# Side-chain substitutions in a nanobody designed against a Thermomonosporaceae scramblase

The starting design was a nanobody (VHH) that set all three CDR loops against strands and adjoining loops of a Thermomonosporaceae scramblase.

Target sequence, possibly a single domain: MLFGTGEFLYSQGMCRGWNGEVLAEIRQPRGSWRALFLGAGDRVRLARPDGAPILTTVLPRETPVRDVPVEDASGTLIGTIRKRGRDFTVEDSLSVPIGDIRFDRNTHVMTDLHRHSIALGAQRPDMAWRIDLRPGIPDTDARLFLAFVIVMDETLRRTGNGT

Starting nanobody: QLQLVETGGGLVKPGGSLRLSCVVSGFNVLYYYMAWVRQAPGKELEWVSTIKAFLGKTYYEDSVRGRFTISTDNAKNTLYLQMSSLKPEDTAVYYCARSYGPDPEEALRSGPWGQGTQVTVSS

Backbone model:
Amino acid sequence: MLFGTGEFLYSQGMCRGWNGEVLAEIRQPRGSWRALFLGAGDRVRLARPDGAPILTTVLPRETPVRDVPVEDASGTLIGTIRKRGRDFTVEDSLSVPIGDIRFDRNTHVMTDLHRHSIALGAQRPDMAWRIDLRPGIPDTDARLFLAFVIVMDETLRRTGNGT
Amino acid sequence: QLQLVETGGGLVKPGGSLRLSCVVSGFNVLYYYMAWVRQAPGKELEWVSTIKAFLGKTYYEDSVRGRFTISTDNAKNTLYLQMSSLKPEDTAVYYCARSYGPDPEEALRSGPWGQGTQVTVSS
Repeated sequence: MLFGTGEFLYSQGMCRGWNGEVLAEIRQPRGSWRALFLGAGDRVRLARPDGAPILTTVLPRETPVRDVPVEDASGTLIGTIRKRGRDFTVEDSLSVPIGDIRFDRNTHVMTDLHRHSIALGAQRPDMAWRIDLRPGIPDTDARLFLAFVIVMDETLRRTGNGT
Repeated sequence: QLQLVETGGGLVKPGGSLRLSCVVSGFNVLYYYMAWVRQAPGKELEWVSTIKAFLGKTYYEDSVRGRFTISTDNAKNTLYLQMSSLKPEDTAVYYCARSYGPDPEEALRSGPWGQGTQVTVSS
């Protein structure tokens, strides 16, 4: 379990528990070689308060969002979330589908191959994201879903600013 | 369209039992905090219980803990409140609500969305 809790909030680069405790924050990695390969995407690293890395992903410079590659703490690709029409397919590091993310009325729902819902993300009226991770979710899937929310939050802020 | 319909109220003697139901359409009860709130005549709306079925978490107001059980039937998209050991002070209109979080204030802020169901506990 990534944070010792299955429920928390994400807003503008920070994960917080419902008690207000900081669980993680976005930091820019120095000298990132991934920026060279991804063509100047805004690489972001989510890290614990003590600096221990959790995941790295790439914030898109343009909309619409297409692919969300996700790396673990060591910089190893753990999977990609790929846009497929209005929904997304969740793939592992070998591009094998392992689940989906769909929008079910105000909630993004990640499902596994058995169609069990394993993670939820919903934006509140105050623009913070409520994130729920089902007990027993694999850490890989939790990282993939969290990266999805980070990218979606950035996308929504950009389109809101463009009005 | 979101719709919440409460049923199962009635007149019951002290010490009796009732099961309230809230049939929900427009969203999946599994994915949200769902709550029961109540209002006795001339009194403010009071939080009773909250469930987040996705996480397996339940919460109860102190005066109902051990007597009331909140649950869901996800296949029927229905929220329940099983009430036992009913007391005259449980007399109220009971409403179900969707909440944005586990705090009682979140459930009360949402307010009642349905007509409610009357529970009367009287000798």

In the binder's CDR2, Phe54 lay across target residues Ser117 to Leu120, Asp132 and Arg134, while Lys52 and Lys57 formed salt bridges with target Asp132 and Glu7, respectively. In CDR1, Tyr31 rested on target Val109 and Leu120, and Tyr33 hydrogen-bonded to target Glu7. In CDR3, Tyr100 met target Pro125, and Pro102 met target Trp18.

All structures and outcomes were predicted, and none was tested experimentally. Numbering is sequential along each chain, and residues belong to the binder unless assigned to the target.

## 1. Gly26→Glu/Phe27→Glu/Phe54→Leu

Gly26→Glu/Phe27→Glu/Phe54→Leu underperformed the starting design in silico. Gly26 had made a backbone hydrogen bond to target Arg105, which Phe27 grazed, and Phe54 had packed broadly. The variant could not be placed reliably, so its contacts were unknown. The starting design remained the parent, meaning the best design so far and the basis of the next trial.

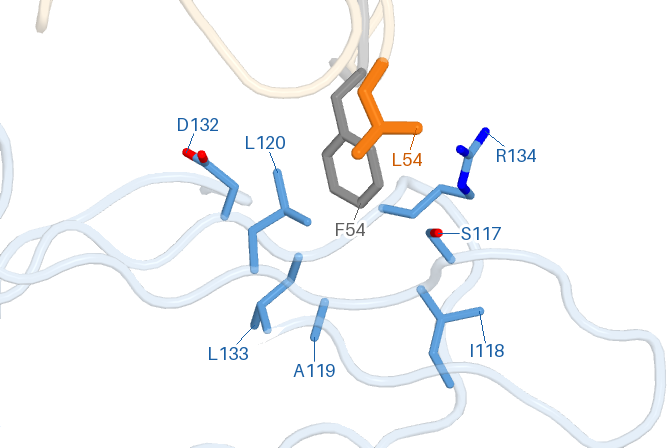
Phe54→Leu overlaid on the parent's pose near target Leu120 and Asp132, with the old side chain gray, the new one orange and target residues blue. Here and below, any dashes link polar atoms that lie close in one sampled model; only those that persist from model to model count as bonds in the text.

## 2. Phe27→Asp/Phe54→Lys/Lys57→Asn

Phe27→Asp/Phe54→Lys/Lys57→Asn came out behind in the prediction, with no dependable binding mode. The substitutions put a charge where the Phe54 ring had packed and removed the amine that paired with target Glu7. Either could have been costly, as could the new acid at position 27.

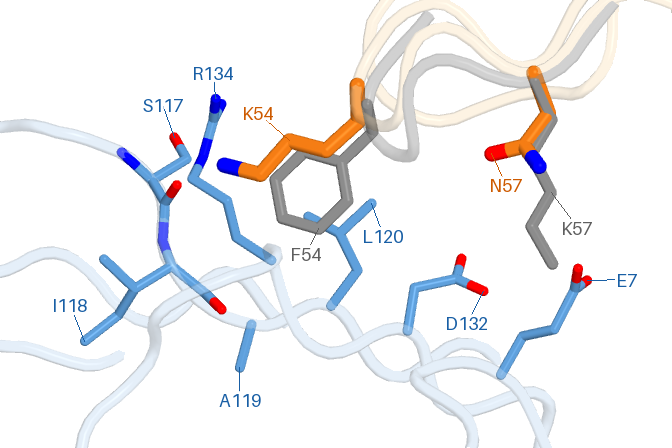
Phe54→Lys/Lys57→Asn overlaid on the parent's pose near target Glu7, Leu120 and Asp132.

## 3. Tyr100→His/Asp103→Asn

Tyr100→His/Asp103→Asn, both in CDR3, outperformed the parent in silico and was carried forward. His100 still lay against target Pro125, but its backbone hydrogen bond went to target Arg124 instead of Arg130. Asn103 brushed target Trp18, whereas the aspartate had lacked a steady partner. Elsewhere, Tyr33 gained packing against target Arg130, and Tyr59 a hydrogen bond to target Glu7. Together, the substitutions may have let the loops settle more snugly.

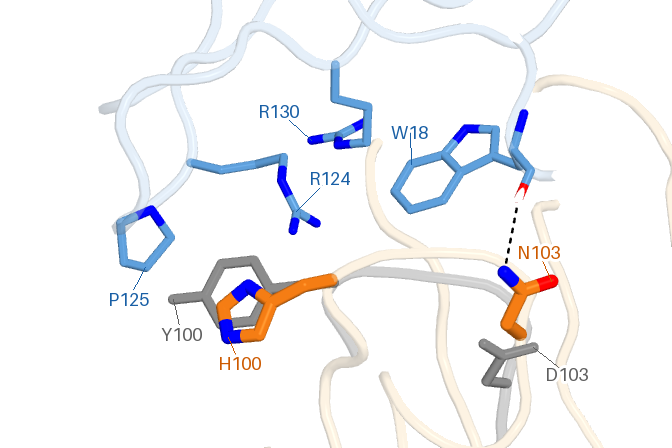
Tyr100→His/Asp103→Asn with target Trp18, Arg124, Pro125 and Arg130.

## 4. Leu55→His/Glu106→Ala

With Leu55→His/Glu106→Ala, the design fell behind the parent in the prediction. Leu55 had leaned on target Glu7 and Asp132, while Glu106 in CDR3 had contacted target Trp18 and formed a salt bridge with target Arg124. Alanine cannot supply that charge pairing, a plausible cost, although the variant's placement was uncertain and histidine may also have contributed.

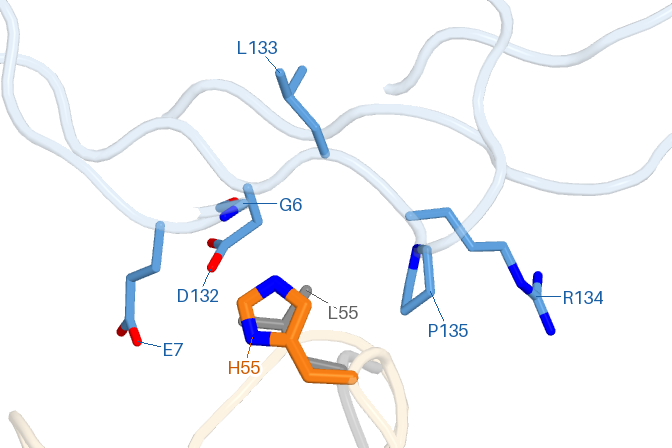
Leu55→His with target Glu7, Asp132 and Arg134.

## 5. Tyr31→Met/Phe54→Glu/His100→Trp

Tyr31→Met/Phe54→Glu/His100→Trp underperformed by a wide margin in silico, yielding no credible pose. Each CDR had a contact residue replaced. The rings flanking target Leu120 were removed, an acid was introduced near target Asp132, and a bulkier ring replaced the histidine beside target Pro125. Their separate effects could not be resolved.

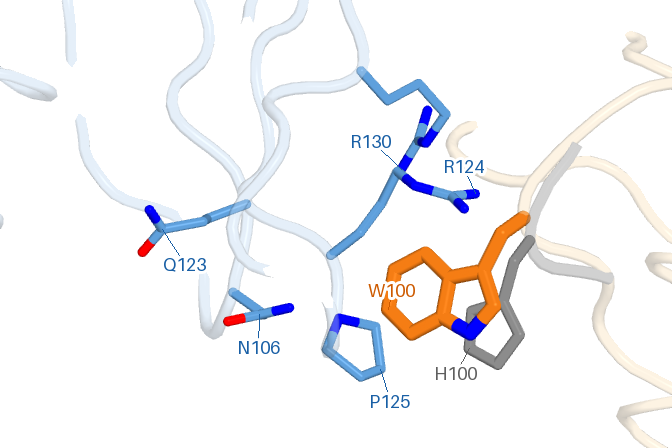
His100→Trp overlaid on the parent's pose near target Arg124, Pro125 and Arg130.

## 6. Phe54→Tyr

Phe54→Tyr alone came out behind in the prediction, and the nanobody's position became uncertain. Tyrosine differs only by a hydroxyl, so the site formed by target Ser117 to Leu120, Asp132 and Arg134 may lack the room or the hydrogen-bond partner that this group needs.

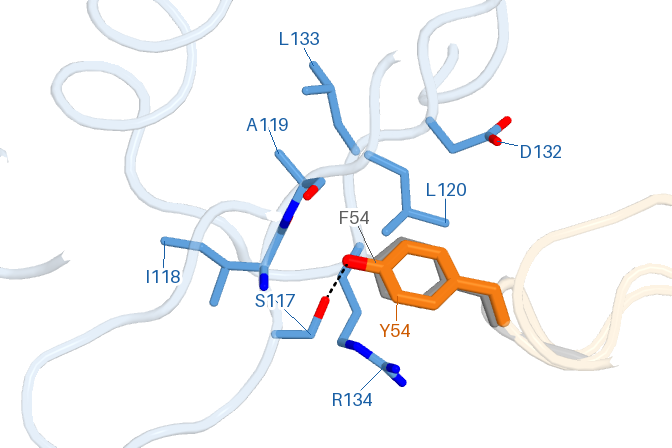
Phe54→Tyr with target Ser117, Leu120, Asp132 and Arg134.

## 7. Asn28→Glu/Lys52→Asn/Leu55→Thr

Asn28→Glu/Lys52→Asn/Leu55→Thr came out far ahead in the prediction and became the parent. Lys52 had paired with target Asp132 but also sat near the like charge of target Arg130. Neutral Asn52 hydrogen-bonded to target Glu7 and Asp132, plausibly satisfying the acids without that repulsion. Thr55 kept leucine's packing partners and added a hydrogen bond to target Glu7.

Phe54 gained a backbone hydrogen bond to target Arg134, and Lys57 traded its salt bridge with target Glu7 for packing. Position 28 made no lasting contact before or after, but the gain could not be assigned to any single substitution.

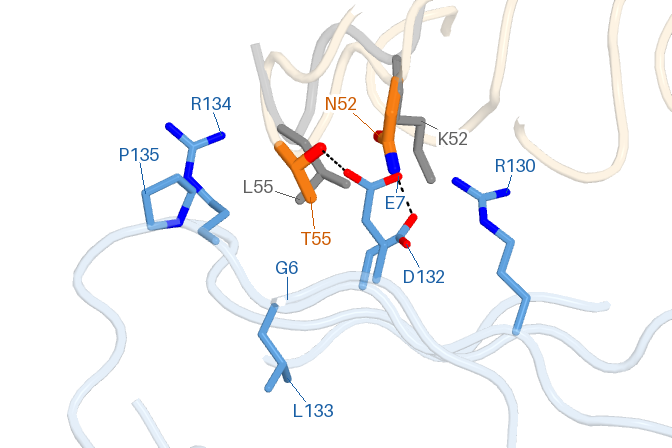
Lys52→Asn/Leu55→Thr with target Glu7, Arg130 and Asp132.

## 8. Ser99→Ile

Ser99→Ile finished about level with the parent in silico and was not kept. Neither side chain at this CDR3 position engaged the target consistently. Glu106 lost its packing against target Trp18, while Arg109 no longer sat near the like charge of target Arg124, changes that were perhaps minor or offsetting.

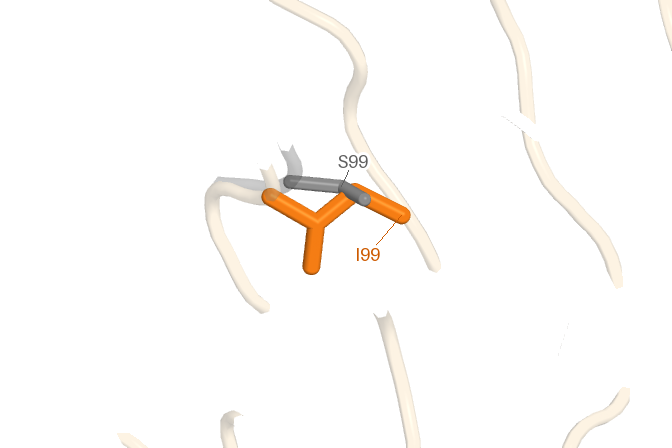
Ser99→Ile, with no target residue near enough to draw.

## 9. Tyr33→His/Phe54→Ile

The prediction put Tyr33→His/Phe54→Ile far behind the parent, without a trustworthy pose. Tyr33 had hydrogen-bonded to target Glu7 and lain against target Arg130. The shorter histidine may not span those partners, and branched isoleucine cannot reproduce the flat face of Phe54.

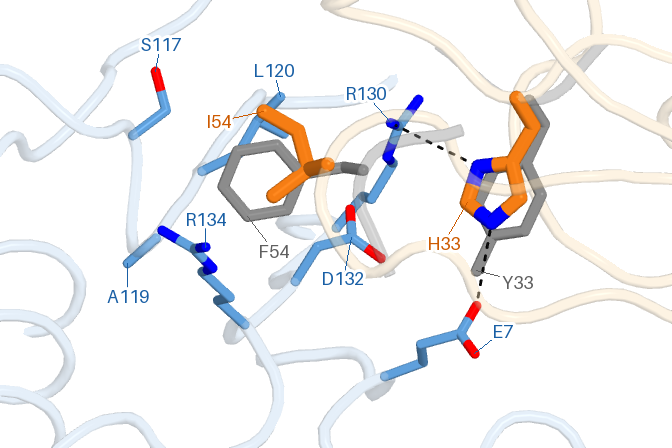
Tyr33→His/Phe54→Ile with target Glu7, Leu120, Arg130 and Asp132.

## 10. Leu30→Phe

Leu30→Phe, in CDR1, outperformed the parent in silico and was retained. Leucine had made no persistent contact, whereas the larger ring just reached target Ser117 and Arg134. The close approach of Arg109 to target Arg124 also disappeared. The ring may have extended the interface edge, though such light contacts only partly explained the gain.

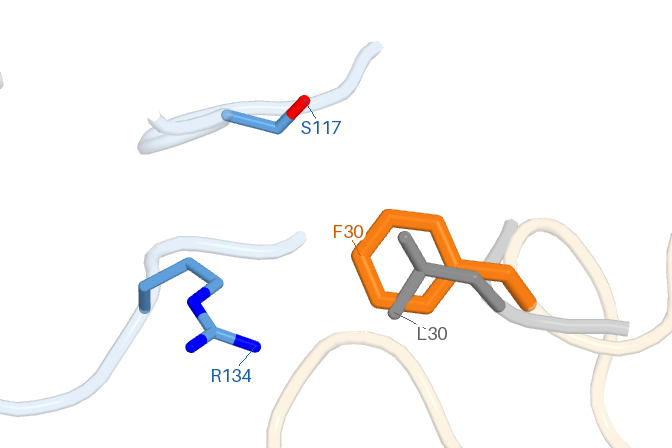
Leu30→Phe with target Ser117 and Arg134.

## 11. Phe30→Tyr/Asn52→Tyr

Phe30→Tyr/Asn52→Tyr strongly underperformed in silico and could not be positioned with confidence. Asn52 had fitted against target Glu7 while hydrogen-bonding to target Asp132, and a large ring probably crowded that polar site. A cost from the hydroxyl at peripheral position 30 could not be excluded.

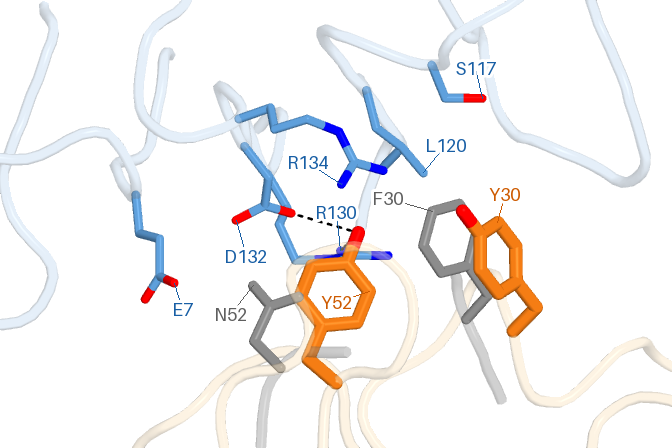
Phe30→Tyr/Asn52→Tyr with target Glu7, Ser117, Asp132 and Arg134.

## 12. Thr55→Leu

The reversion Thr55→Leu roughly tied with the parent in the prediction, so threonine stayed. Leucine gave up the hydrogen bond to target Glu7 but extended its packing to target Arg134. Asn52 and Lys57 stopped packing against target Glu7, and Lys57 regained its salt bridge there. The tie suggested that threonine was not essential to the gain in trial 7.

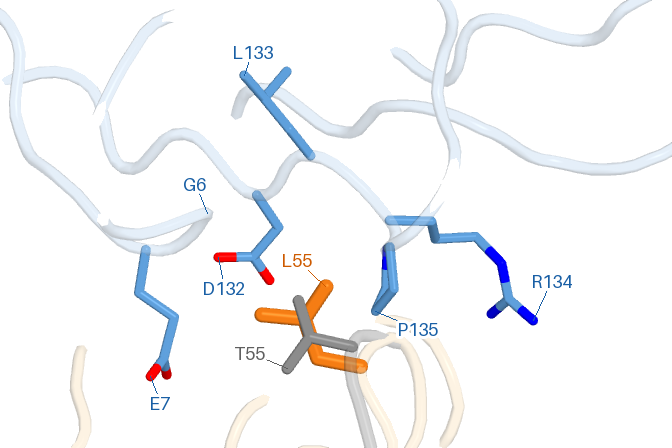
Thr55→Leu with target Glu7, Asp132 and Arg134.

## 13. Tyr33→Arg

Tyr33→Arg came out far behind in the prediction. Arginine formed salt bridges with target Glu7 and Asp132, and Asn52 gained a hydrogen bond to the former. However, tyrosine's packing was lost, and a positive charge now lay beside target Arg130. Those costs apparently outweighed the new ion pairs, recalling the environment of the original Lys52.

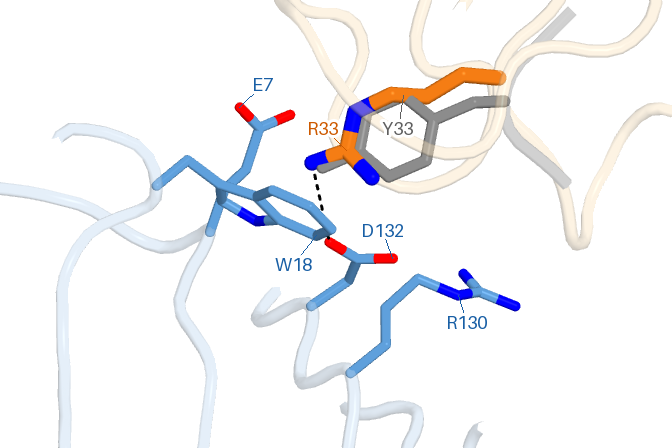
Tyr33→Arg with target Glu7, Arg130 and Asp132.

## 14. Phe30→Asn/Pro102→Trp/Asn103→Trp

Phe30→Asn/Pro102→Trp/Asn103→Trp underperformed heavily in silico, leaving the binding mode unresolved. Pro102 had rested against target Trp18, and Asn103 had hydrogen-bonded to that residue's backbone. Adjacent tryptophans may have been too bulky for this stretch of CDR3, and the favorable Phe30 ring was removed as well.

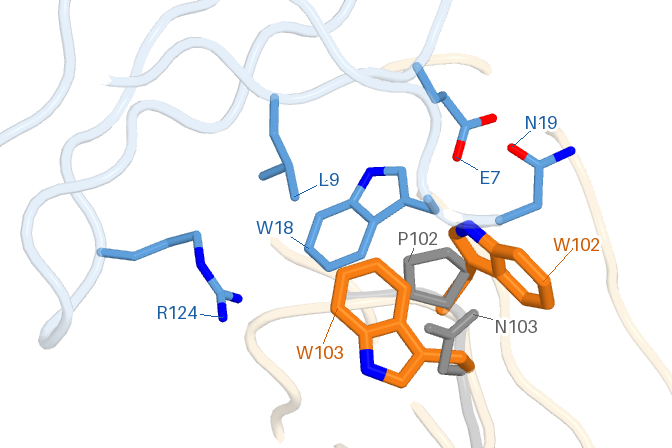
Pro102→Trp/Asn103→Trp overlaid on the parent's pose near target Trp18, Asn19 and Arg124.

## 15. Phe54→Val

Phe54→Val left the design far behind the parent in the prediction. Valine still touched target Leu120 and Asp132 but no longer engaged target Ser117, Ile118, Ala119 or Arg134. Target Glu7 lost its packing with Asn52 and its hydrogen bond with Thr55. New contacts from Tyr31 to target Asp104 and Thr107 did not compensate. Valine appeared too small to fill the site.

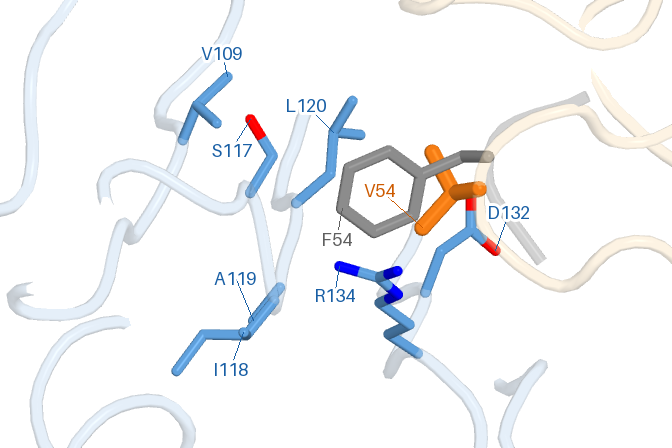
Phe54→Val with target Ser117 to Leu120, Asp132 and Arg134.

## 16. Tyr31→Ile/Gly101→Leu

In silico, Tyr31→Ile/Gly101→Leu greatly underperformed the parent, and no reliable pose emerged. Tyr31 had covered hydrophobic target Val109 and Leu120 and made a backbone hydrogen bond to target Arg130, while Gly101 had skimmed target Trp18. Lost aromatic packing, or crowding where glycine had allowed a close approach, could explain the result.

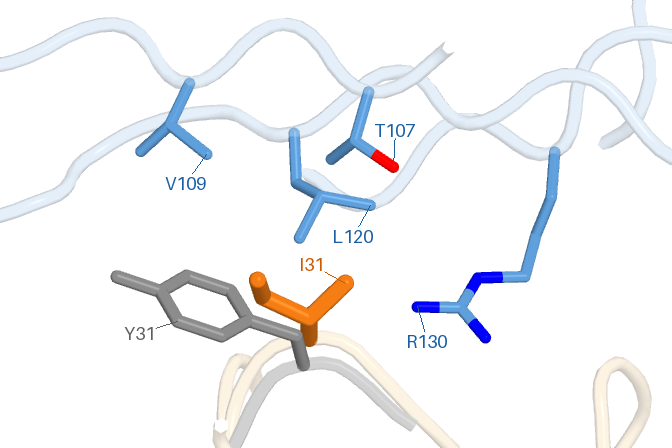
Tyr31→Ile with target Val109, Leu120 and Arg130.

## 17. Pro102→Trp

On its own, Pro102→Trp finished far behind in the prediction. Tryptophan still lay against target Trp18, and Tyr33 gained packing there too, so the contacts did not explain the loss. Proline's compact, rigid ring may have helped to shape CDR3.

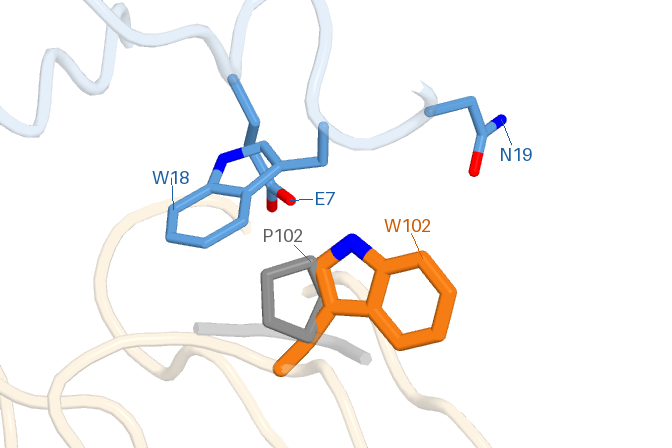
Pro102→Trp with target Glu7, Trp18 and Asn19.

## The final design and the target's preferences

The best design came from trial 10. It carried Asn28→Glu/Leu30→Phe/Lys52→Asn/Leu55→Thr/Tyr100→His/Asp103→Asn and far outperformed the starting design in silico, with a confidently predicted interface.

Final nanobody: QLQLVETGGGLVKPGGSLRLSCVVSGFEVFYYYMAWVRQAPGKELEWVSTINAFTGKTYYEDSVRGRFTISTDNAKNTLYLQMSSLKPEDTAVYYCARSHGPNPEEALRSGPWGQGTQVTVSS

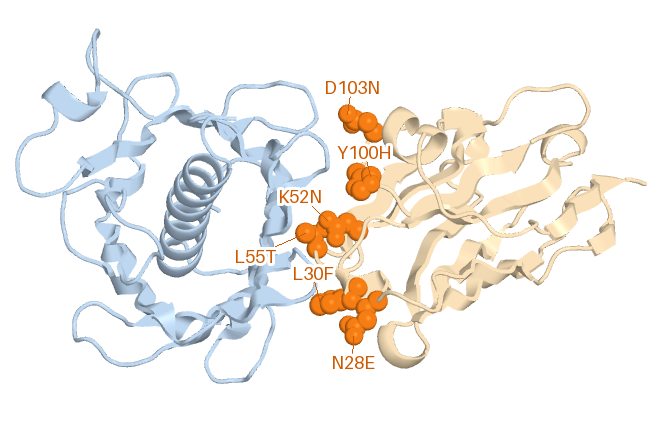
The final complex, with the target pale blue, the binder pale orange and side chains that differ from the start as orange spheres.

The predictions favored aromatic packing on the target's strands: Phe54 across target Ser117 to Leu120, Tyr31 on target Val109 and Leu120, and Tyr33 against target Glu7 and Arg130. Every variant that replaced Phe54 fell behind, even with tyrosine, while phenylalanine at position 30 helped at the edge.

Around target Glu7 and Asp132, the favored designs used neutral hydrogen-bonding side chains at Tyr33, Asn52 and Tyr59, and position 55 accepted threonine or leucine. In CDR3, they placed His100 against target Arg124 and Pro125, set Pro102 and Asn103 beside target Trp18, and paired Glu106 with target Arg124.

The predictions argued against positive charge near target Arg130, even when it brought salt bridges, and against a bulky ring at position 102 and probably at position 52.